# Tuning a minibinder against carboxymethylenebutenolidase

The target is carboxymethylenebutenolidase.

Target sequence: MQIELTARDGHRFSAYRTGPEDAARGLVVVQEIFGVNGHMRHVSDHFGALGYAVICPALFDRAERGVELGYAKEDVQRGLALRARIAEDAVLADIQAAADALPTGARRGIVGYCWGGTIAWWGATRMTGFSAAVGYYGGGIVASREATPNCPVQLHFGAEDHGIPLTDVEAIRAAQPGIEVFVYPDAGHGFACEERASFSAPNASVAAERTRIFLDKALPA

Starting binder: RRRFEHLDPFSIRILEALIEQIQETIRRFRDGSISTEDAIREFAYLIEILQVLLNFLEEEEEEEQ

Co-folded model of the target and the binder:
């Protein structure tokens, strides 16, 4: 269902909320560059079915309200243009508002994809209050690879992701020897998204199972 | 069609947004609202957006061949 949140700077924005209202564990699920579209709601509902309270904040509301994009070339261009208008501090404020809207006392995690994968890393390294972070194909993680995470982190990358060369992934590993970093053969950017041409069912299945196990461990009920 | 002869309007808007963000980061640094470390972090974020745009444009060139 759609809810409204207010960030600490007064910005009002939409979020998708799903899962049990009184769950002992909660997740902030973070969008790619396509808005809180059908895929992001599907991902959120999946975690909801696993028993998590889930909030997926509409980060694009900072630039334009009600944005839901597909995966055509024009959608990629529009998503990049929207992302380019949204400052890091605005993103962090909106993530904090989403985290604060999870059930009182719930253990909190953050899971993100693409742009959201980088933001999940920021949740671990630039915020306090998350007990677990999972990032999928976050291209911006390497730039802050030396930052110290405040919680356990698990990262997933495709070996064929042309925007995230393996040298970047190896630099992340070198900087963060205590973090699980998985690289999937024959997988490109967006390999976990069933609606994209890059979808890889075998790799997506393995990554999803690793995510489930990691979150169960880091966010004990 | 050659990639260097025509930038589409969305690519131009992305570049314009990046310029505005760079200018804003510089203003905040000059007025003391953010530290050097914060400014560097913000520039790294903007560079990643530019890199994503460049990768997208390179893929378009390959599709046109």
């Amino acid at each position: 269902m759609q809810i409204e949140l207010t960030a600490r700077d007064g910005h009002r924005f939409s979020a998708y909320r799903t899962g049990p209202e009184d769950a002992a564990r909660g997740l902030v699920v973070v969008q790619e560059i396509f808005g809180v579209n059908g895929h992001m709601r599907h991902v959120s509902d999946h975690f909801g079915a696993l028993g998590y309270a889930v909030i997926c904040p509409a980060l694009f509301d900072r630039a334009e309200r009600g944005v839901e994009l597909g995966y055509a070339k024009e959608d990629v261009q529009r998503g990049l243009a929207l992302r380019a208008r949204i400052a890091e501090d605005a993103v962090l404020a909106d993530i904090q508002a989403a985290a604060d809207a999870l059930p009182t006392g719930a253990r909190r995690g953050i899971v993100g994809y693409c742009w959201g994968g980088t933001i999940a890393w920021w949740g671990a390294t630039r915020m306090t209050g998350f007990s677990a972070a999972v990032g999928y194909y976050g291209g911006g993680i390497v730039a802050s690879r030396e930052a110290t995470p405040n919680c356990p982190v698990q990262l997933h990358f495709g070996a064929e992701d042309h925007g995230i060369p393996l040298t970047d992934v190896e630099a992340i590993r070198a900087a963060q020897p205590g973090i699980e970093v998985f690289v999937y053969p024959d997988a490109g950017h967006g390999f976990a998204c069933e609606e994209r041409a890059s979808f890889s069912a075998p790799n997506a299945s393995v990554a999803a199972e690793r995510t489930r196990i990691f979150l169960d461990k880091a966010l004990p009920a | 069609r050659r990639r260097f002869e025509h930038l589409d309007p969305f690519s131009i808007r992305i570049l314009e947004a990046l310029i505005e963000q760079i200018q804003e980061t510089i203003r905040r640094f000059r007025d003391g609202s953010i530290s050097t470390e914060d400014a560097i972090r913000e520039f790294a974020y903007l560079i990643e957006i530019l890199q994503v745009l460049l990768n997208f444009l390179e893929e378009e060139e390959e599709e046109e061949q």

All structures and binding outcomes here are computed predictions, not laboratory measurements.

## E42Q + Q51R

Q: What do two mutations in the binder's second helix do?

A: Computed binding goes up sharply, and this mutant becomes the parent sequence. Glu42 sat near the target's Asp89, a like charge, whereas neutral Gln42 hydrogen-bonds to the backbone of the target's Glu88. Position 51 makes no steady contact before or after. Relieved repulsion is the likely benefit, though neither mutation is tested alone. Meanwhile, binder Glu48 loses its salt bridge to the target's Arg83.

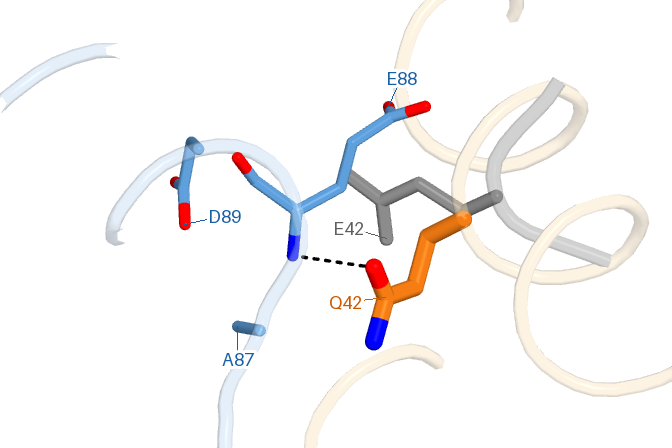
E42Q near target Ala87, Glu88 and Asp89, with the old side chain gray, the new one orange and target residues blue. Throughout, dashed lines are the polar contacts of just the one model drawn; the text counts only contacts that most of the models share.

## D8P + L18Y

Q: How does proline in the opening loop fare alongside tyrosine in the first helix?

A: The mutant ranks worse and is dropped. Pro8 cannot replace Asp8's hydrogen bond to the target's Gln77, and Tyr18 gives up Leu18's contact with the target's Ala84. Either loss could be responsible.

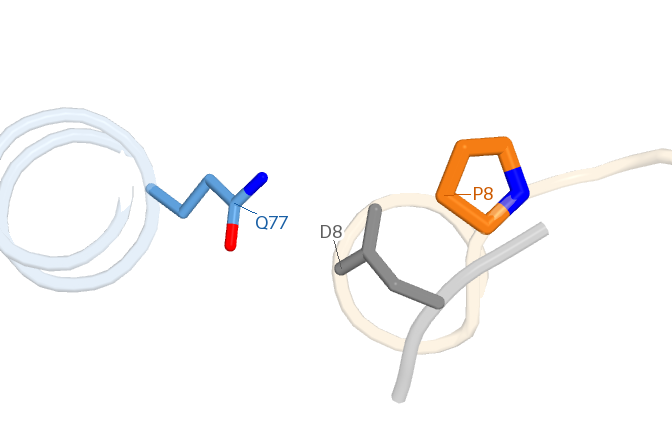
D8P beside target Gln77.

## I12K + V52Q + N55F

Q: What follows from one mutation in the first helix and two in the second?

A: Predicted affinity decreases, so the parent sequence stays. Gln52 keeps Val52's contact with the target's Leu80 and adds a hydrogen bond to its Arg83. Phe55 rests against target His162 and Gly163, where Asn55 only grazed the glycine. Position 12 stays clear of the target. These contacts do not explain the decline.

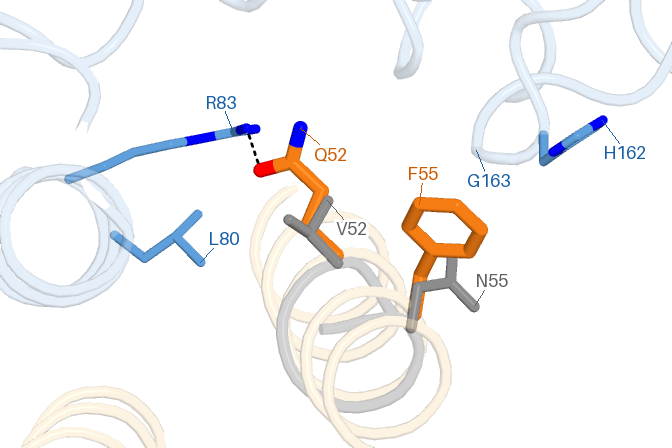
V52Q and N55F with target Leu80, Arg83, His162 and Gly163.

## I14L + R41I + I49V

Q: What happens when both helices receive new aliphatic side chains?

A: The mutant underperforms badly in silico and is discarded. In the parent sequence, Ile14 lies against target Leu80 and Ala81, Ile49 against target Arg83 and Ala84, and Arg41 against target Arg126 despite their matching charges. The mutant cannot be placed reliably on the target, so its contacts are unknown and no single mutation can be blamed.

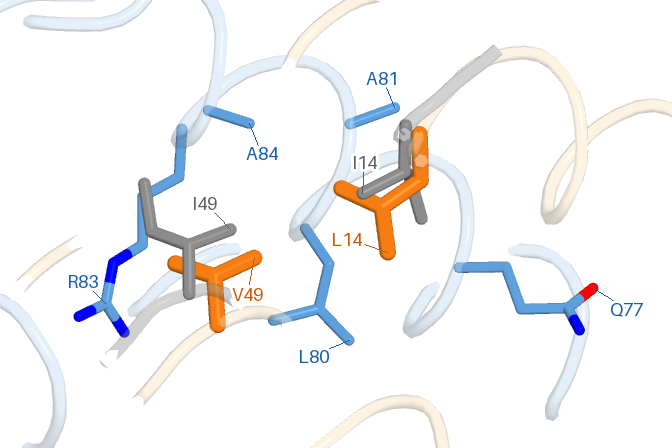
I14L and I49V with target Gln77, Leu80, Ala81, Arg83 and Ala84.

## I34A + E48D + V52Q

Q: What comes of an alanine between the helices and two mutations in the second?

A: Predicted affinity increases, and all three are carried forward. Glu48 merely leaned on the target's Gly140. The shorter Asp48 also hydrogen-bonds to that backbone and forms a salt bridge with target Arg83. Gln52 again bonds to Arg83 while keeping valine's contact with target Leu80, and position 34 makes no steady contact. V52Q also appeared in a mutant that ranked worse, so the benefit may come from Asp48 or from the two partners holding the arginine together.

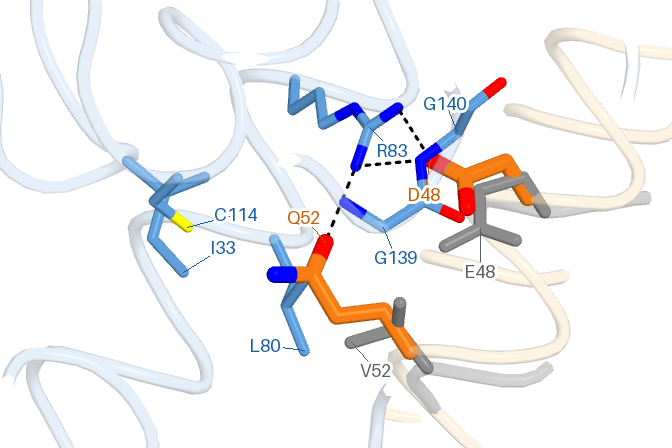
E48D and V52Q with target Leu80, Arg83, Gly139 and Gly140.

## A17W + Q42W + Q52F

Q: How does the binder respond to three aromatic side chains?

A: Computed binding goes down steeply, and the mutant is set aside. No trustworthy arrangement of the complex emerges. Ala17 fitted against the target's Ala84, while Gln42 and Gln52 hydrogen-bonded to target Glu88 and Arg83. Bulky rings may crowd these sites or forfeit the bonds.

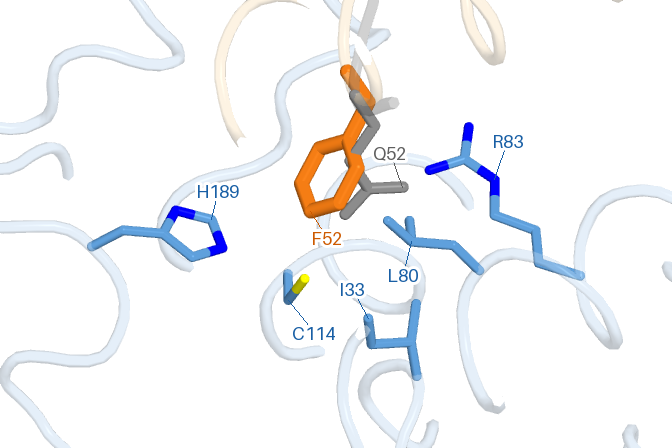
Q52F near target Ile33, Leu80, Arg83, Cys114 and His189.

## D48H + E63D

Q: What if two acids in the second helix are exchanged?

A: The pair is computed to be strongly unfavorable and is not kept. Asp63 preserves Glu63's salt bridge to the target's Lys73. His48 hydrogen-bonds to target Arg83 and the backbones of Gly139 and Gly140, but loses Asp48's salt bridge. This suggests that a negative charge beside Arg83 is worth more than extra contacts.

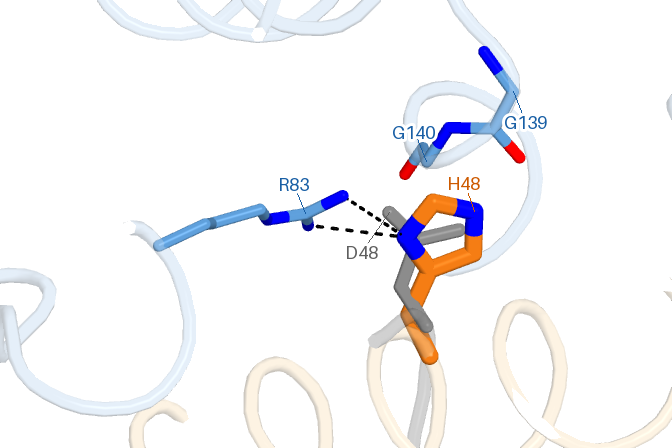
D48H with target Arg83, Gly139 and Gly140.

## I49G + E60Q + E63F

Q: What is the effect of a glycine in the second helix and two fewer acids near its end?

A: The mutant ranks worse, leaving the parent sequence in place. Ile49 covered target Arg83 and Ala84, but Gly49 hardly reaches the arginine, and binder Gln52 loses its bond there. Gln60 gains contact with the target's Lys73, while Phe63 touches that lysine without the former salt bridge. Lost packing, lost charge pairing and glycine's poor helix propensity could all contribute.

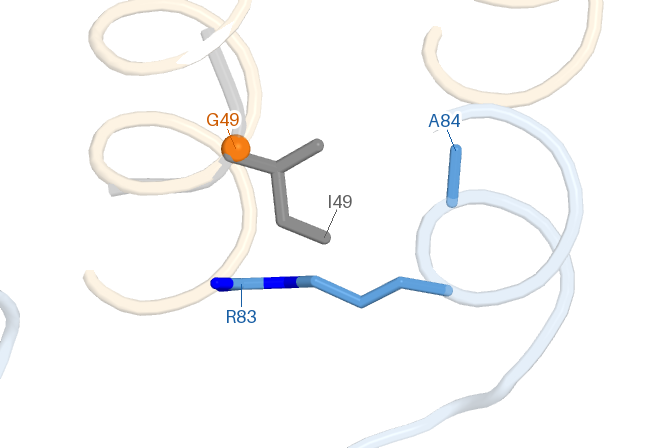
I49G beside target Arg83 and Ala84.

## A44N + Y45N

Q: How do neighboring asparagines in the second helix perform?

A: They outperform the parent sequence in silico and are adopted. Asn44 settles against the target's Ala143, which Ala44 only brushed. Asn45 gives up tyrosine's bond to the target's Ile86 backbone and its contact with Ala87, but still meets Glu88 and Trp122 and now hydrogen-bonds to Arg83. Another polar partner for that arginine plausibly helps.

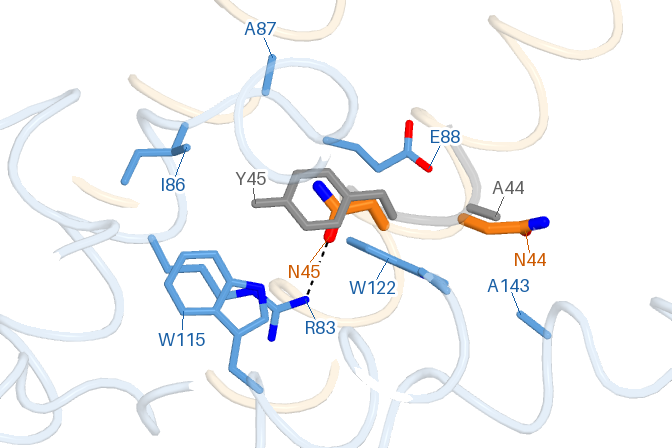
Y45N and A44N with target Arg83, Ile86, Ala87, Glu88, Trp122 and Ala143.

## D8S + F10D + I14T

Q: What do small polar residues do around the start of the first helix?

A: Computed binding goes up, making this the new parent sequence. Ser8 retains Asp8's hydrogen bond to the target's Gln77, and binder Ser11 adds another. Asp10, like Phe10, touches target Gln77 and Arg78, and its charge may suit the arginine. Thr14 trades isoleucine's packing against target Leu80 and Ala81 for a hydrogen bond to the Ala81 backbone. The credit cannot be divided among the three.

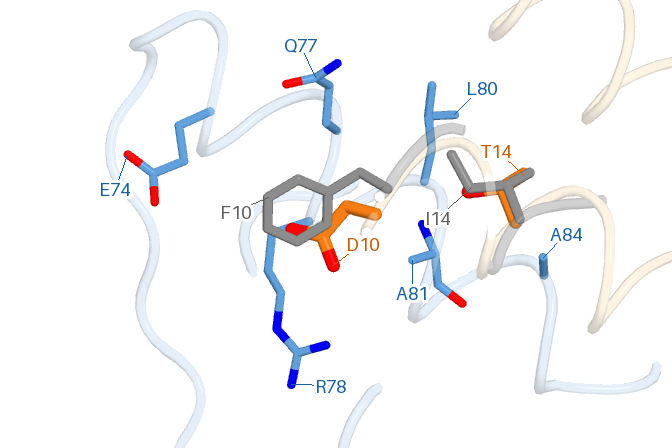
I14T and F10D with target Gln77, Arg78, Leu80 and Ala81.

## Q21M + I40R + N55F

Q: What results from methionine in the first helix with arginine and phenylalanine in the second?

A: Predicted affinity decreases, and the mutant is rejected. Gln21 hydrogen-bonded to the backbones of target Ala84 and Arg85, which methionine's side chain cannot do. Binder Ser11, Arg28 and Gln42 also lose their polar links to the target. Position 40 makes no steady contact, and Phe55 adds target His162 to Asn55's contact with Gly163. Losing Gln21 is the likeliest cause.

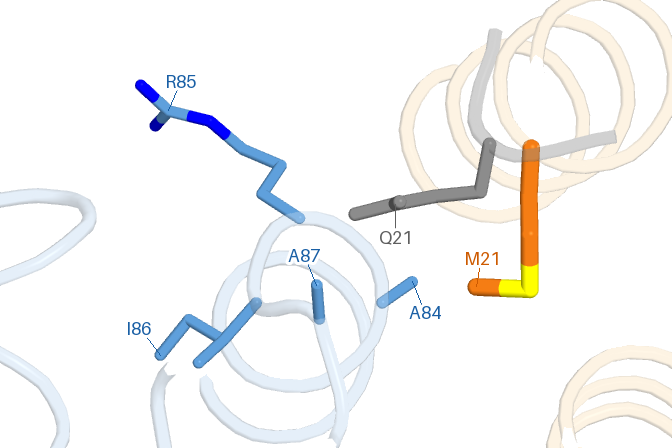
Q21M with target Ala84, Arg85, Ile86 and Ala87.

## I22A + N55F

Q: What if Phe55 is paired with an alanine in the first helix?

A: Computed binding holds about steady, so the parent sequence remains. Neither residue at position 22 engages the target. Phe55 again reaches target His162 and Gly163, while binder Ser11 loses its bond to target Gln77. The added ring brings no evident net gain.

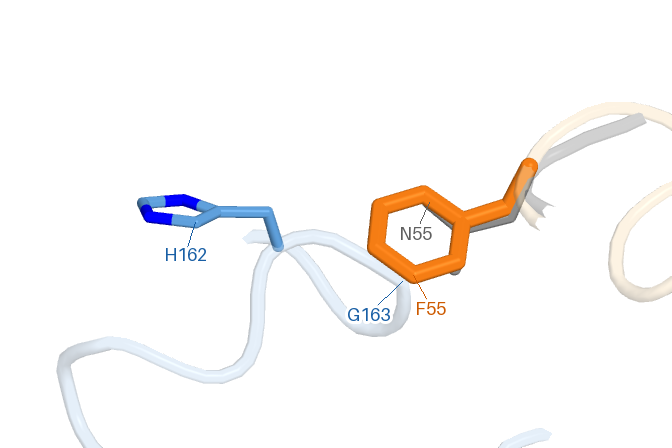
N55F beside target His162 and Gly163.

## A17G + I22A + N55F

Q: What does glycine at position 17 add to that pair?

A: The mutant ranks about level with the parent sequence and is not adopted. Ala17 touched target Ala84 and Arg85, whereas Gly17 only skims Ala84. Binder Gln21 shifts one backbone bond from target Arg85 to Ala87, and positions 22 and 55 behave as before. The methyl group of Ala17 appears dispensable.

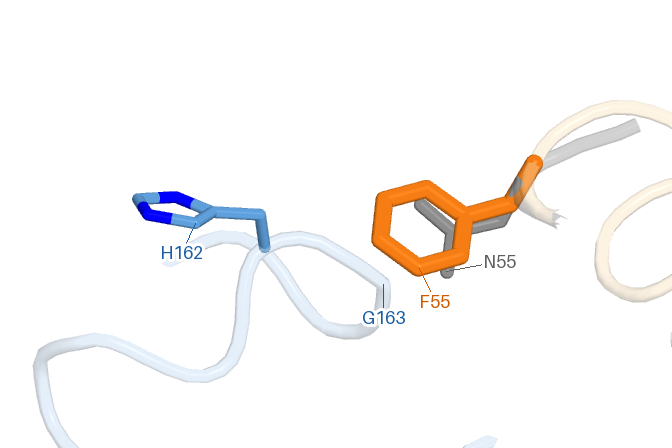
N55F with target His162 and Gly163.

## R30A + L46D + N55F

Q: How does Phe55 fare with one charge removed from the first helix and another added to the second?

A: Predicted affinity barely moves, and the parent sequence is retained. Positions 30 and 46 have no lasting contact with the target in either form, which may explain the tolerance. Phe55 makes its usual contacts with target His162 and Gly163.

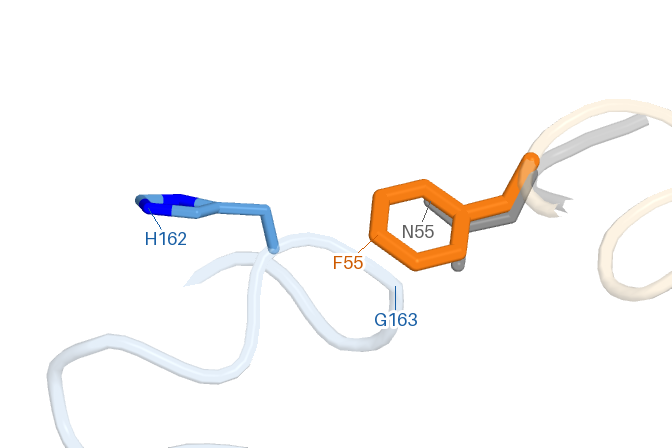
N55F next to target His162 and Gly163.

## R30A + N55F

Q: What happens when Leu46 is left in place?

A: The pair is computed to be roughly neutral and is not carried forward. The contacts match the previous mutant's, including the missing bond from binder Ser11 to target Gln77. The comparison suggests that L46D has little effect on predicted binding.

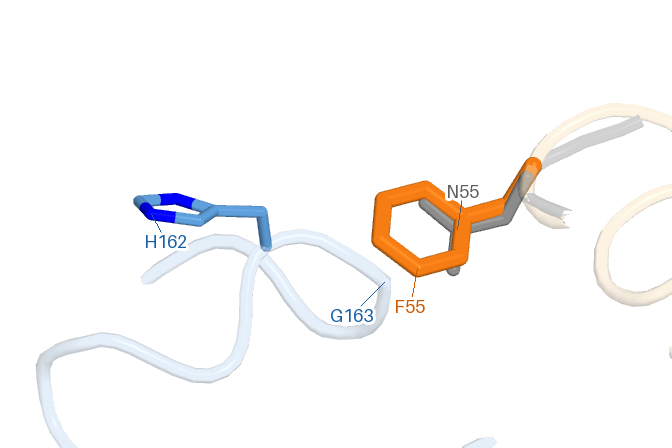
N55F alongside target His162 and Gly163.

## T14P + A17G + Q21N

Q: What do three mutations along one face of the first helix do?

A: The mutant ranks far worse and is dropped. Pro14 touches target Leu80 and Ala81 but lacks threonine's hydrogen bond. Gly17 makes only glancing contact, and the shorter Asn21 keeps its bond to target Ala84 but not Arg85. Binder Ser8 and Asp10 also lose hold of target Gln77. Since A17G was tolerated earlier, helix distortion by proline or the shortening of Gln21 is more suspect.

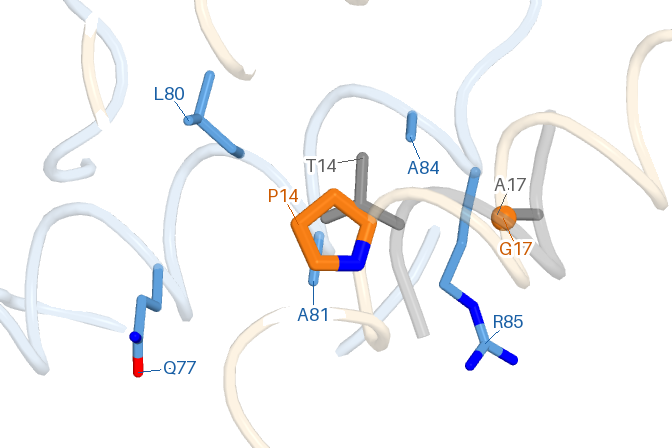
T14P and A17G with target Gln77, Leu80, Ala81, Ala84 and Arg85.

## F4W + A17G

Q: How does Gly17 combine with tryptophan in the opening loop?

A: Computed binding is essentially unchanged, and the parent sequence stands. Position 4 forms no steady contact with either ring. Gly17 again loses most of alanine's packing, while binder Gln21 trades its bond to target Arg85 for bonds to the Ile86 and Ala87 backbones, perhaps compensating.

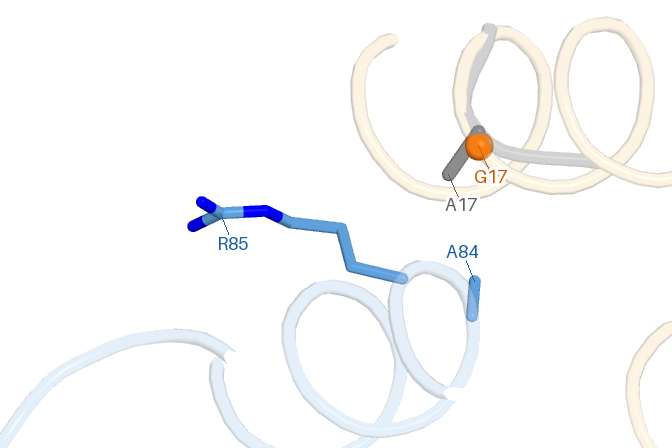
A17G beside target Ala84 and Arg85.

## The resulting design

The best design carries D8S + F10D + I14T + I34A + E42Q + A44N + Y45N + E48D + Q51R + V52Q. It ranks far better than the start, with a confidently predicted interface.

Final binder: RRRFEHLSPDSIRTLEALIEQIQETIRRFRDGSASTEDAIRQFNNLIDILRQLLNFLEEEEEEEQ

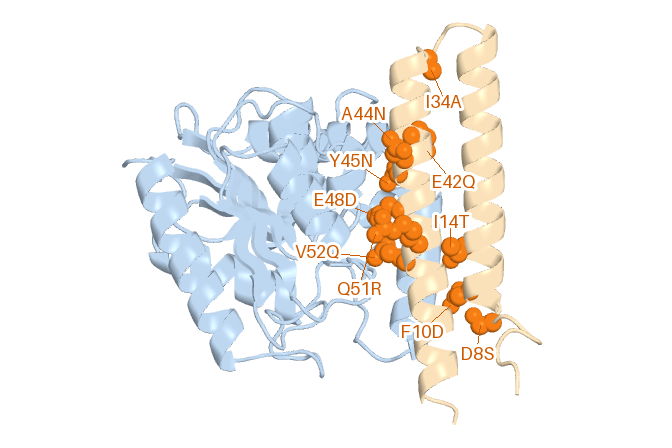
The final complex, with the target pale blue, the binder pale orange and side chains that differ from the start as orange spheres.

## What this target wants

The predictions favor surrounding the target's Arg83 with an acid at binder position 48 and amides at 45 and 52, with Ile49 packed alongside. Near target Glu88 and Asp89, they favor neutral Gln42 over an acid. On the binder's first helix and the loop before it, they favor hydrogen bonders: Ser8 and Ser11 for target Gln77, and Thr14 and Gln21 for the target backbone.

Binder Arg28, Arg51 and Glu63 end up paired with target Asp89, Asp168 and Lys73, respectively, while binder Leu53 and Phe56 supply hydrophobic packing along the target's helix.

Most mutations are tested in groups, so the warnings are inferences. The predictions disfavor removing the charge at 48, proline at 8 or 14, glycine at 49, replacing Gln21, and loading 17, 42 and 52 with aromatics together. Gly17 and Phe55 can be tolerated but offer no clear computed gain.